Substitutions in a minibinder against Hfq

The target is the RNA-binding protein Hfq from unclassified Cyanobacteriota.

Target sequence: MELSPGIPSVRQLQAIIREQRLIELKLVVGEVLKGQLVWQDNLFLNLRSEGQSYMVSRLAIAYIQLL

Starting binder sequence: SGKSTLDYAREDAVATIREYLAAGASKEEVIKALKAFKKLFKRAGSVPVPEGASPKEFARLWKEYEKKVDKIFNKGIKKVKKIFKALEAAS

A model of the two together, with the target as the first chain:
Amino acid sequence: MELSPGIPSVRQLQAIIREQRLIELKLVVGEVLKGQLVWQDNLFLNLRSEGQSYMVSRLAIAYIQLL
Amino acid sequence: SGKSTLDYAREDAVATIREYLAAGASKEEVIKALKAFKKLFKRAGSVPVPEGASPKEFARLWKEYEKKVDKIFNKGIKKVKKIFKALEAAS
Repeated sequence: MELSPGIPSVRQLQAIIREQRLIELKLVVGEVLKGQLVWQDNLFLNLRSEGQSYMVSRLAIAYIQLL
Repeated sequence: SGKSTLDYAREDAVATIREYLAAGASKEEVIKALKAFKKLFKRAGSVPVPEGASPKEFARLWKEYEKKVDKIFNKGIKKVKKIFKALEAAS
């Protein structure tokens, strides 16, 4: 799966969700989260990481990396 | 085991004050930087939520997060004002 630099497209993210891919989210503020995307909407991603769900602002994302 | 968004906010508030003062920034410049970081963190963060949280519960948790960001950076702004008041008194 090819991801664009920065923020992947909605279509790319939907494929990541569907395939339950393990990813790393790097946030512009410095936080790193590793886990699986559960769903997305216009403003947020929902990520499950180490048994905890996170609502991550799309504006917060510096990059996403497939693991 | 990693740092949370709020941990980064606390660190950035301290670092901004230290680094801008070391660079000779004015009171107004440091406060402007802190306000910019506050705006960034209020829009661009992550919030832990219960699995299956409703939109209403998420909205509440996001608002609580915003209040914590406000508290962190407003405390930093107050510290800057105290530092510069002390510097003015010593000059």

All structures and binding outcomes here are computed predictions, not laboratory measurements.

Trial 1. Q: Phe41, in the binder's second helix, rests against target Val29. What does Phe41Met do? A: Predicted affinity is about the same, so the starting design remains the current lead. Methionine still meets Val29, suggesting that either hydrophobic side chain serves.

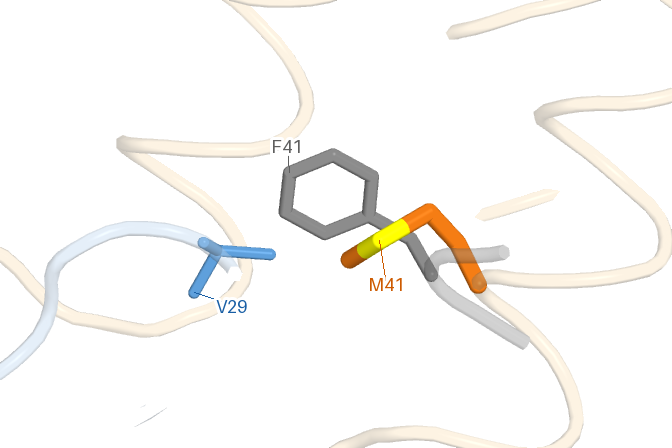
Phe41Met beside target Val29, with the old side chain gray, the new one orange and the target blue. In every panel, a dashed line is a polar contact in that particular model; the text follows the consensus of the predictions, so the two can differ.

Trial 2. Q: Binder Arg43, in the same helix, touches target Leu59 and hydrogen-bonds through its backbone to target Ser57. How does Arg43Lys fare? A: Binding is predicted to stay much the same, and the substitution is not kept. The Leu59 contact goes, but the backbone bond survives.

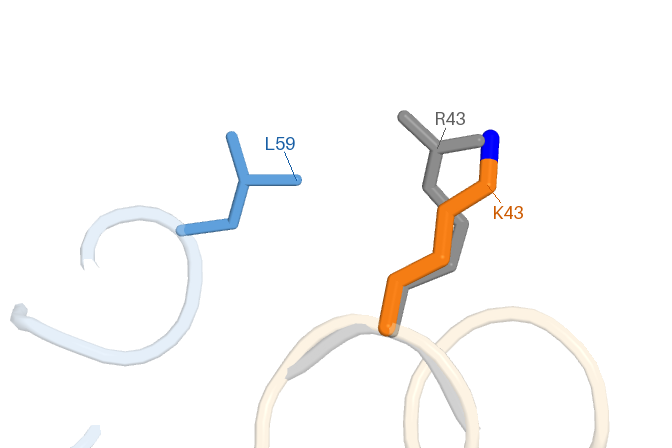
Arg43Lys beside target Leu59.

Trial 3. Q: Ala44, in a binder loop, sits against target Ala60. What follows from Ala44Val? A: Predicted affinity falls, so alanine stays. Valine touches target Leu59 as well as Ala60, while binder Leu40 leaves target Val29. That contact also disappears with Phe41Met at no apparent cost, so the contacts offer no clear explanation.

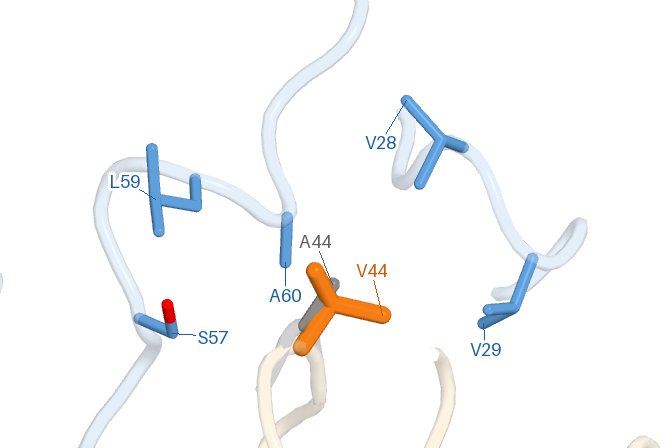
Ala44Val among target Val28, Val29, Leu59 and Ala60.

Trial 4. Q: What if Arg43Ser puts a short, uncharged residue at the binder position that meets target Ser57 and Leu59? A: The variant is about as likely to bind, by the model, and the current lead stands. Serine keeps only the backbone bond to Ser57, so neither length nor charge seems necessary.

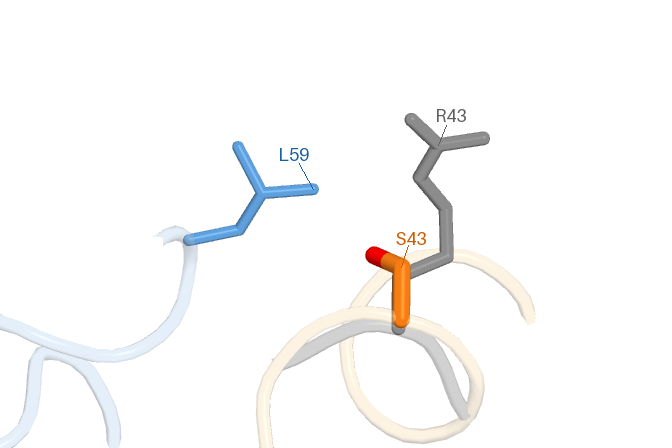
Arg43Ser beside target Leu59.

Trial 5. Q: Leu40, in the binder's second helix, leans on target Val29. What is the effect of Leu40Ser? A: Predicted affinity hardly moves, and leucine is retained. Serine has no lasting contact with the target, and binder Ser46 loses its contacts too, suggesting that these interactions contribute little.

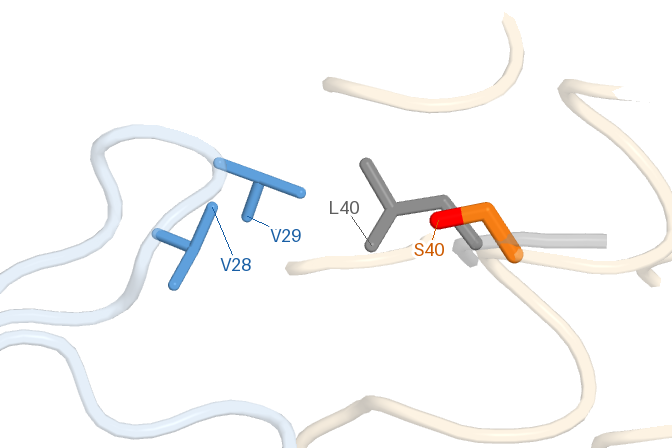
Leu40Ser near target Val28 and Val29.

Trial 6. Q: Ser4, in the loop before the binder's first helix, only grazes target Glu31. What happens with Ser4Leu? A: This is expected to be a much weaker binder and is dropped. The model cannot place it reliably on the target. Serine often caps the start of a helix, so the cause may be structural, though the contacts do not show this.

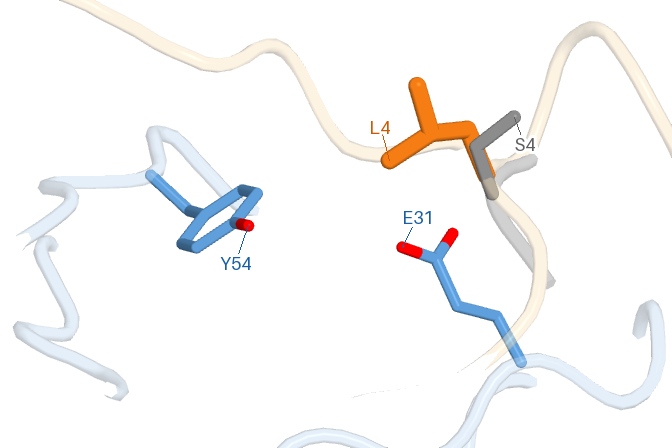
Ser4Leu with target Glu31 and Tyr54.

Trial 7. Q: Back at binder Ala44, next to target Ala60, how does Ala44Trp compare? A: It is predicted to impair binding severely, and alanine stays. Tryptophan reaches target Val28, Val29, Leu59 and Ala60, while binder Leu40 loses Val29. Despite the wider contact, the large, rigid ring may crowd this patch.

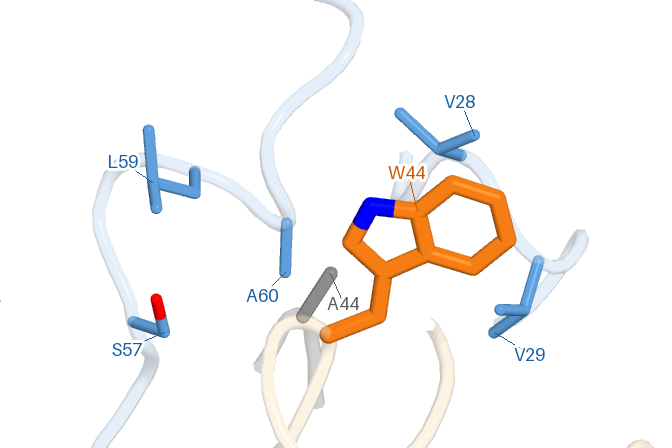
Ala44Trp among target Val28, Val29, Leu59 and Ala60.

Trial 8. Q: Ser46, on the binder's strand, hydrogen-bonds to target Glu31 and touches target Val56. What does Ser46Phe do? A: It is expected to enhance affinity, and the variant becomes the current lead. The ring lies against target Leu27, Glu31, Tyr54 and Val56, probably covering a largely hydrophobic surface that serine leaves open. Glu31 now bonds to binder Ser1 and Tyr8 in place of Thr5 and Ser46.

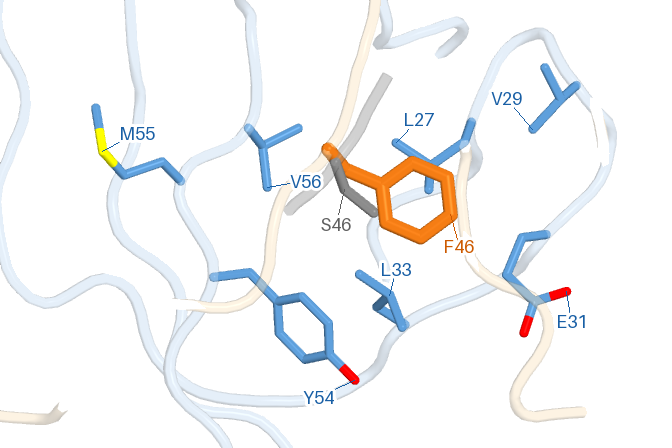
Ser46Phe among target Leu27, Glu31, Tyr54 and Val56.

Trial 9. Q: Further along the binder's strand, Pro48 rests on target Gln52 and Tyr54. What comes of Pro48Val? A: The variant is far less likely to bind, by the model, so proline stays. No dependable bound arrangement emerges. Proline's ring may hold the backbone in a shape suited to pairing with the target's strand.

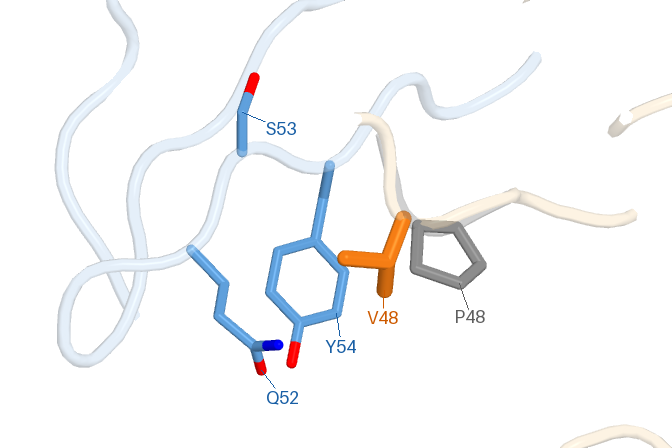
Pro48Val beside target Gln52, Ser53 and Tyr54.

Trial 10. Q: Binder Phe46 covers target Leu27, Glu31, Tyr54 and Val56. How does Phe46Lys fare? A: Predicted affinity falls steeply, and phenylalanine is kept. Lysine touches the same residues and forms a salt bridge with Glu31, which loses its bonds to binder Ser1 and Tyr8. The charge pair apparently cannot replace a flat, nonpolar ring.

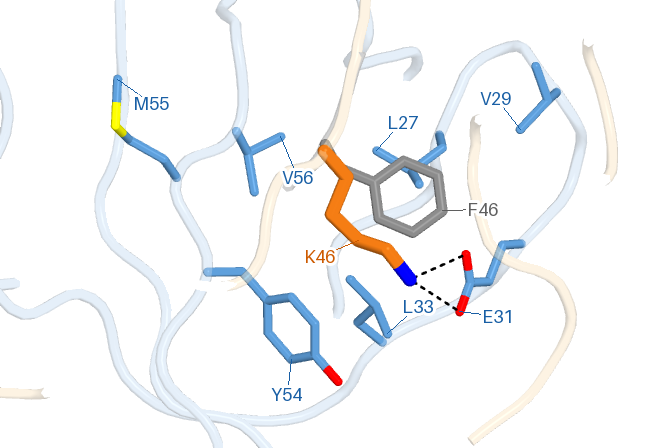
Phe46Lys among target Leu27, Glu31, Tyr54 and Val56.

Trial 11. Q: Binder loop residue Gly45 bonds backbone to backbone with target Ser57, and binder Pro48 touches target Gln52 and Tyr54. What do Gly45Gln and Pro48Gln do together? A: They are expected to reduce affinity greatly, and neither is kept. Both positions retain their contacts, and Gln48 adds a hydrogen bond to Gln52. However, binder Val49 loses its bond to Gln52 and binder Phe46 leaves Tyr54. The strand may shift, but this trial cannot assign that to either substitution.

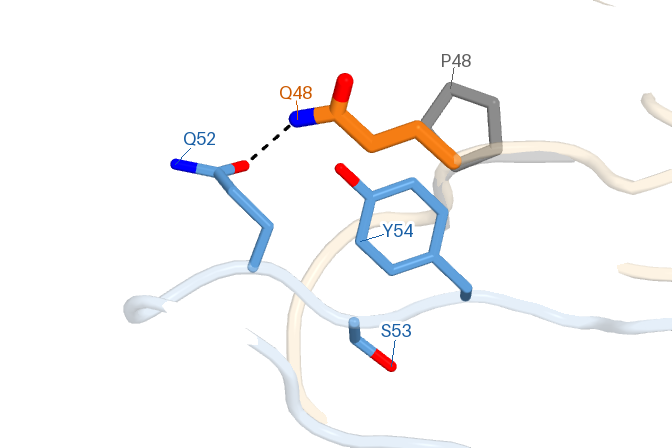
Pro48Gln beside target Gln52, Ser53 and Tyr54.

Trial 12. Q: Thr5, in the binder's first helix, now has no persistent contact with the target. What does Thr5Ser do? A: Predicted affinity rises, making this the current lead. Serine makes no stable contact either, so the interface does not explain the gain.

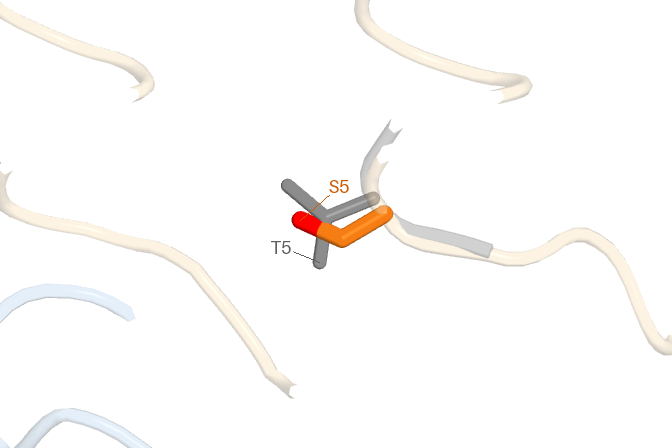
Thr5Ser, with no target residue near enough to draw.

Trial 13. Q: In the current lead, Ala44 touches target Leu59 and Ala60, while Phe58, in the binder's third helix, meets target Trp39 and Met55. What follows from Ala44Leu with Phe58Leu? A: The result is expected to be a stronger binder and becomes the current lead. Leu44 contacts target Val28 and Ala60, and Leu58 keeps Trp39 and Met55. Leu44 may suit its small hydrophobic patch, but neither substitution can be credited alone.

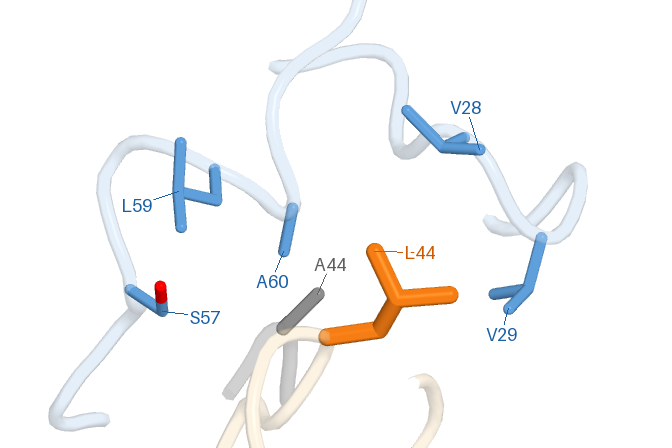
Ala44Leu among target Val28, Val29, Leu59 and Ala60.

Trial 14. Q: Trp62, also in the binder's third helix, lies against target Phe44, Met55 and Ser57. What happens with Trp62Glu? A: Predicted affinity drops sharply, and tryptophan stays. The model finds no convincing way to seat the variant, probably because a smaller, charged side chain cannot cover this mostly nonpolar surface.

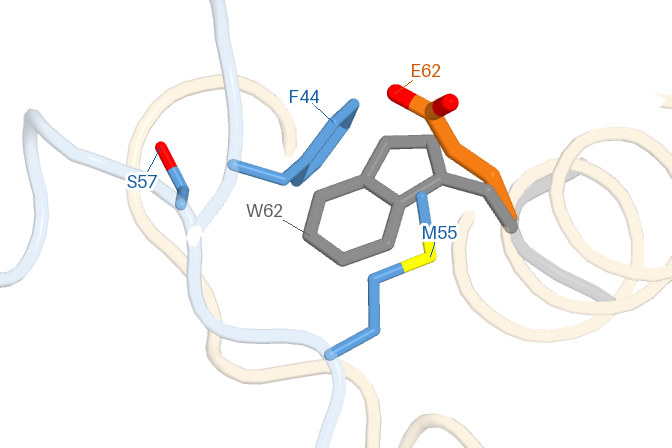
Trp62Glu laid onto the earlier design's pose, with target Phe44, Met55 and Ser57.

Trial 15. Q: Binder Gly45 shares a backbone hydrogen bond with target Ser57. What does Gly45Gln do on its own? A: It is predicted to impair binding, so glycine remains. The bond persists, but binder Arg43 loses target Leu59, and binder Val49 loses target Tyr54 and Met55. Glycine may permit a turn into the strand that glutamine strains. The larger drop in trial 11 suggests that Pro48Gln adds its own cost, although the current lead differs there.

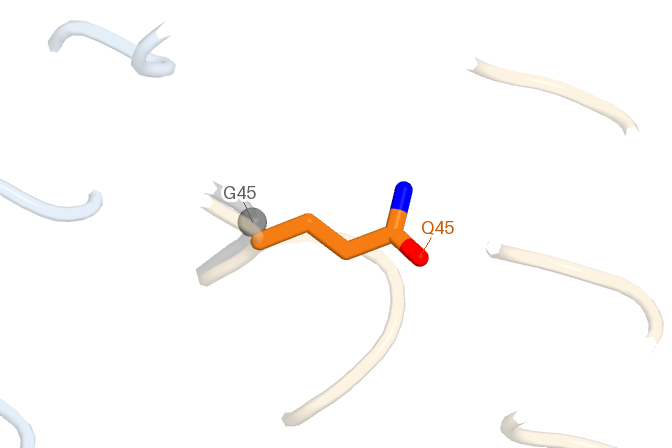
Gly45Gln, with no target residue close enough to show.

Trial 16. Q: How does Phe46Leu compare, at the binder position facing target Leu27, Glu31, Tyr54 and Val56? A: By the model, this variant is much less likely to bind, and it is discarded. Its placement on the target is uncertain. Hydrophobicity alone seems insufficient here, and the ring's shape and reach probably matter.

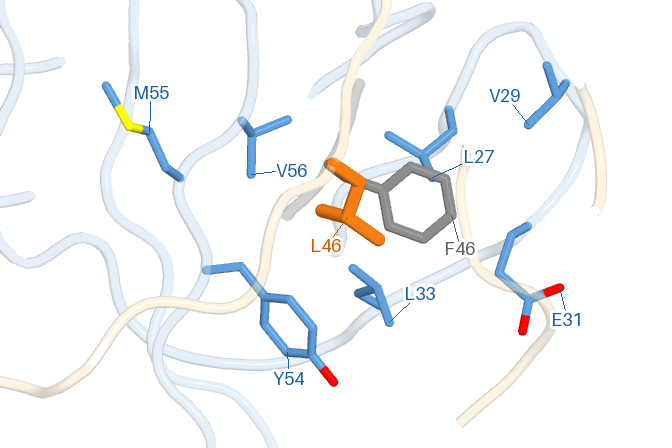
Phe46Leu with target Leu27, Glu31, Tyr54 and Val56.

Trial 17. Q: Binder Leu44 touches target Val28 and Ala60, and binder Phe46 spans target Leu27, Glu31, Tyr54 and Val56. What if Leu44Ala and Phe46Ser restore the starting residues? A: The pair is expected to reduce affinity and is not kept. Ala44 touches only Ala60, while Ser46 touches Val56 and hydrogen-bonds to Glu31. Lost nonpolar packing is a plausible cause, though the two effects are not separated. Serine's bond, and those binder Ser5 gains to Glu31, may explain why the fall is milder than with leucine or lysine at 46.

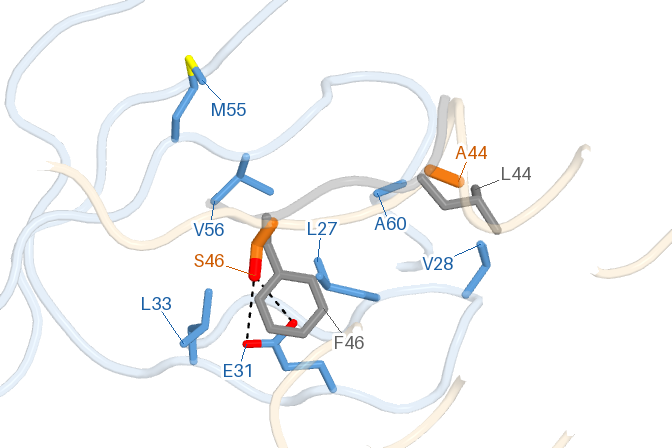
Phe46Ser and Leu44Ala among target Leu27, Val28, Glu31, Val56 and Ala60.

Trial 18. Q: Binder Arg43 meets target Ser57 and Leu59, and binder Leu44 meets target Val28 and Ala60. What do Arg43Ala and Leu44Val do together? A: Predicted affinity is essentially unchanged, and the current lead stands. Ala43 keeps the backbone bond to Ser57 but loses Leu59, while Val44 retains leucine's partners. Given trial 3, valine's effect seems to depend on the surrounding residues.

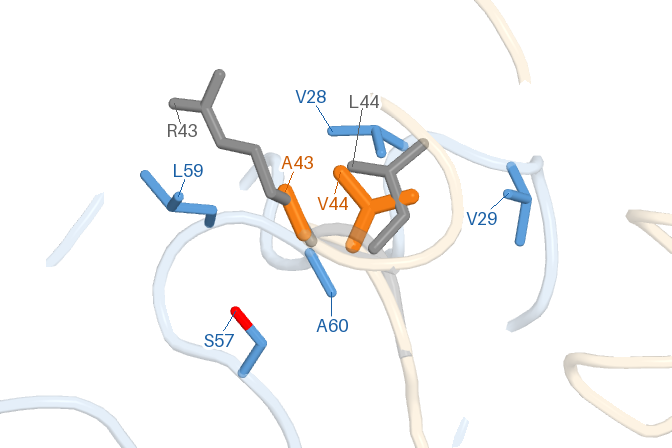
Leu44Val and Arg43Ala among target Val28, Ser57, Leu59 and Ala60.

The best design overall comes from trial 13. It carries Thr5Ser, Ala44Leu, Ser46Phe and Phe58Leu, and is expected to be a much stronger binder than the starting design.

Final binder sequence: SGKSSLDYAREDAVATIREYLAAGASKEEVIKALKAFKKLFKRLGFVPVPEGASPKELARLWKEYEKKVDKIFNKGIKKVKKIFKALEAAS

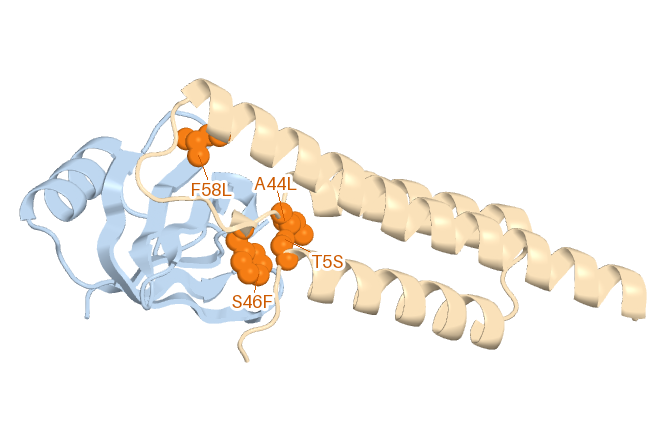
The final complex, with the target pale blue, the binder pale orange and side chains that differ from the start as orange spheres.

The predictions favor a binder that pairs with the target's strand, with the backbones of binder Gly45, Val47 and Val49 bonding to target Ser57, Met55 and Ser53. Along this stretch of the binder they prefer glycine at 45, proline at 48 and phenylalanine at 46, whose ring covers target Leu27, Tyr54 and Val56. They also favor binder Trp62 over target Phe44 and Met55, and leucines at binder positions 44 and 58, taken as a pair. Serines are preferred at binder positions 4 and 5, for reasons the contacts leave open, while positions 40, 41 and 43 tolerate the substitutions tried.

On the binder, the predictions argue against lysine or leucine at 46, glutamate at 62, tryptophan at 44, leucine at 4, and replacing Gly45 or Pro48. An added contact or salt bridge does not by itself raise predicted affinity: this target appears to want well-fitted nonpolar side chains around an undisturbed strand pairing.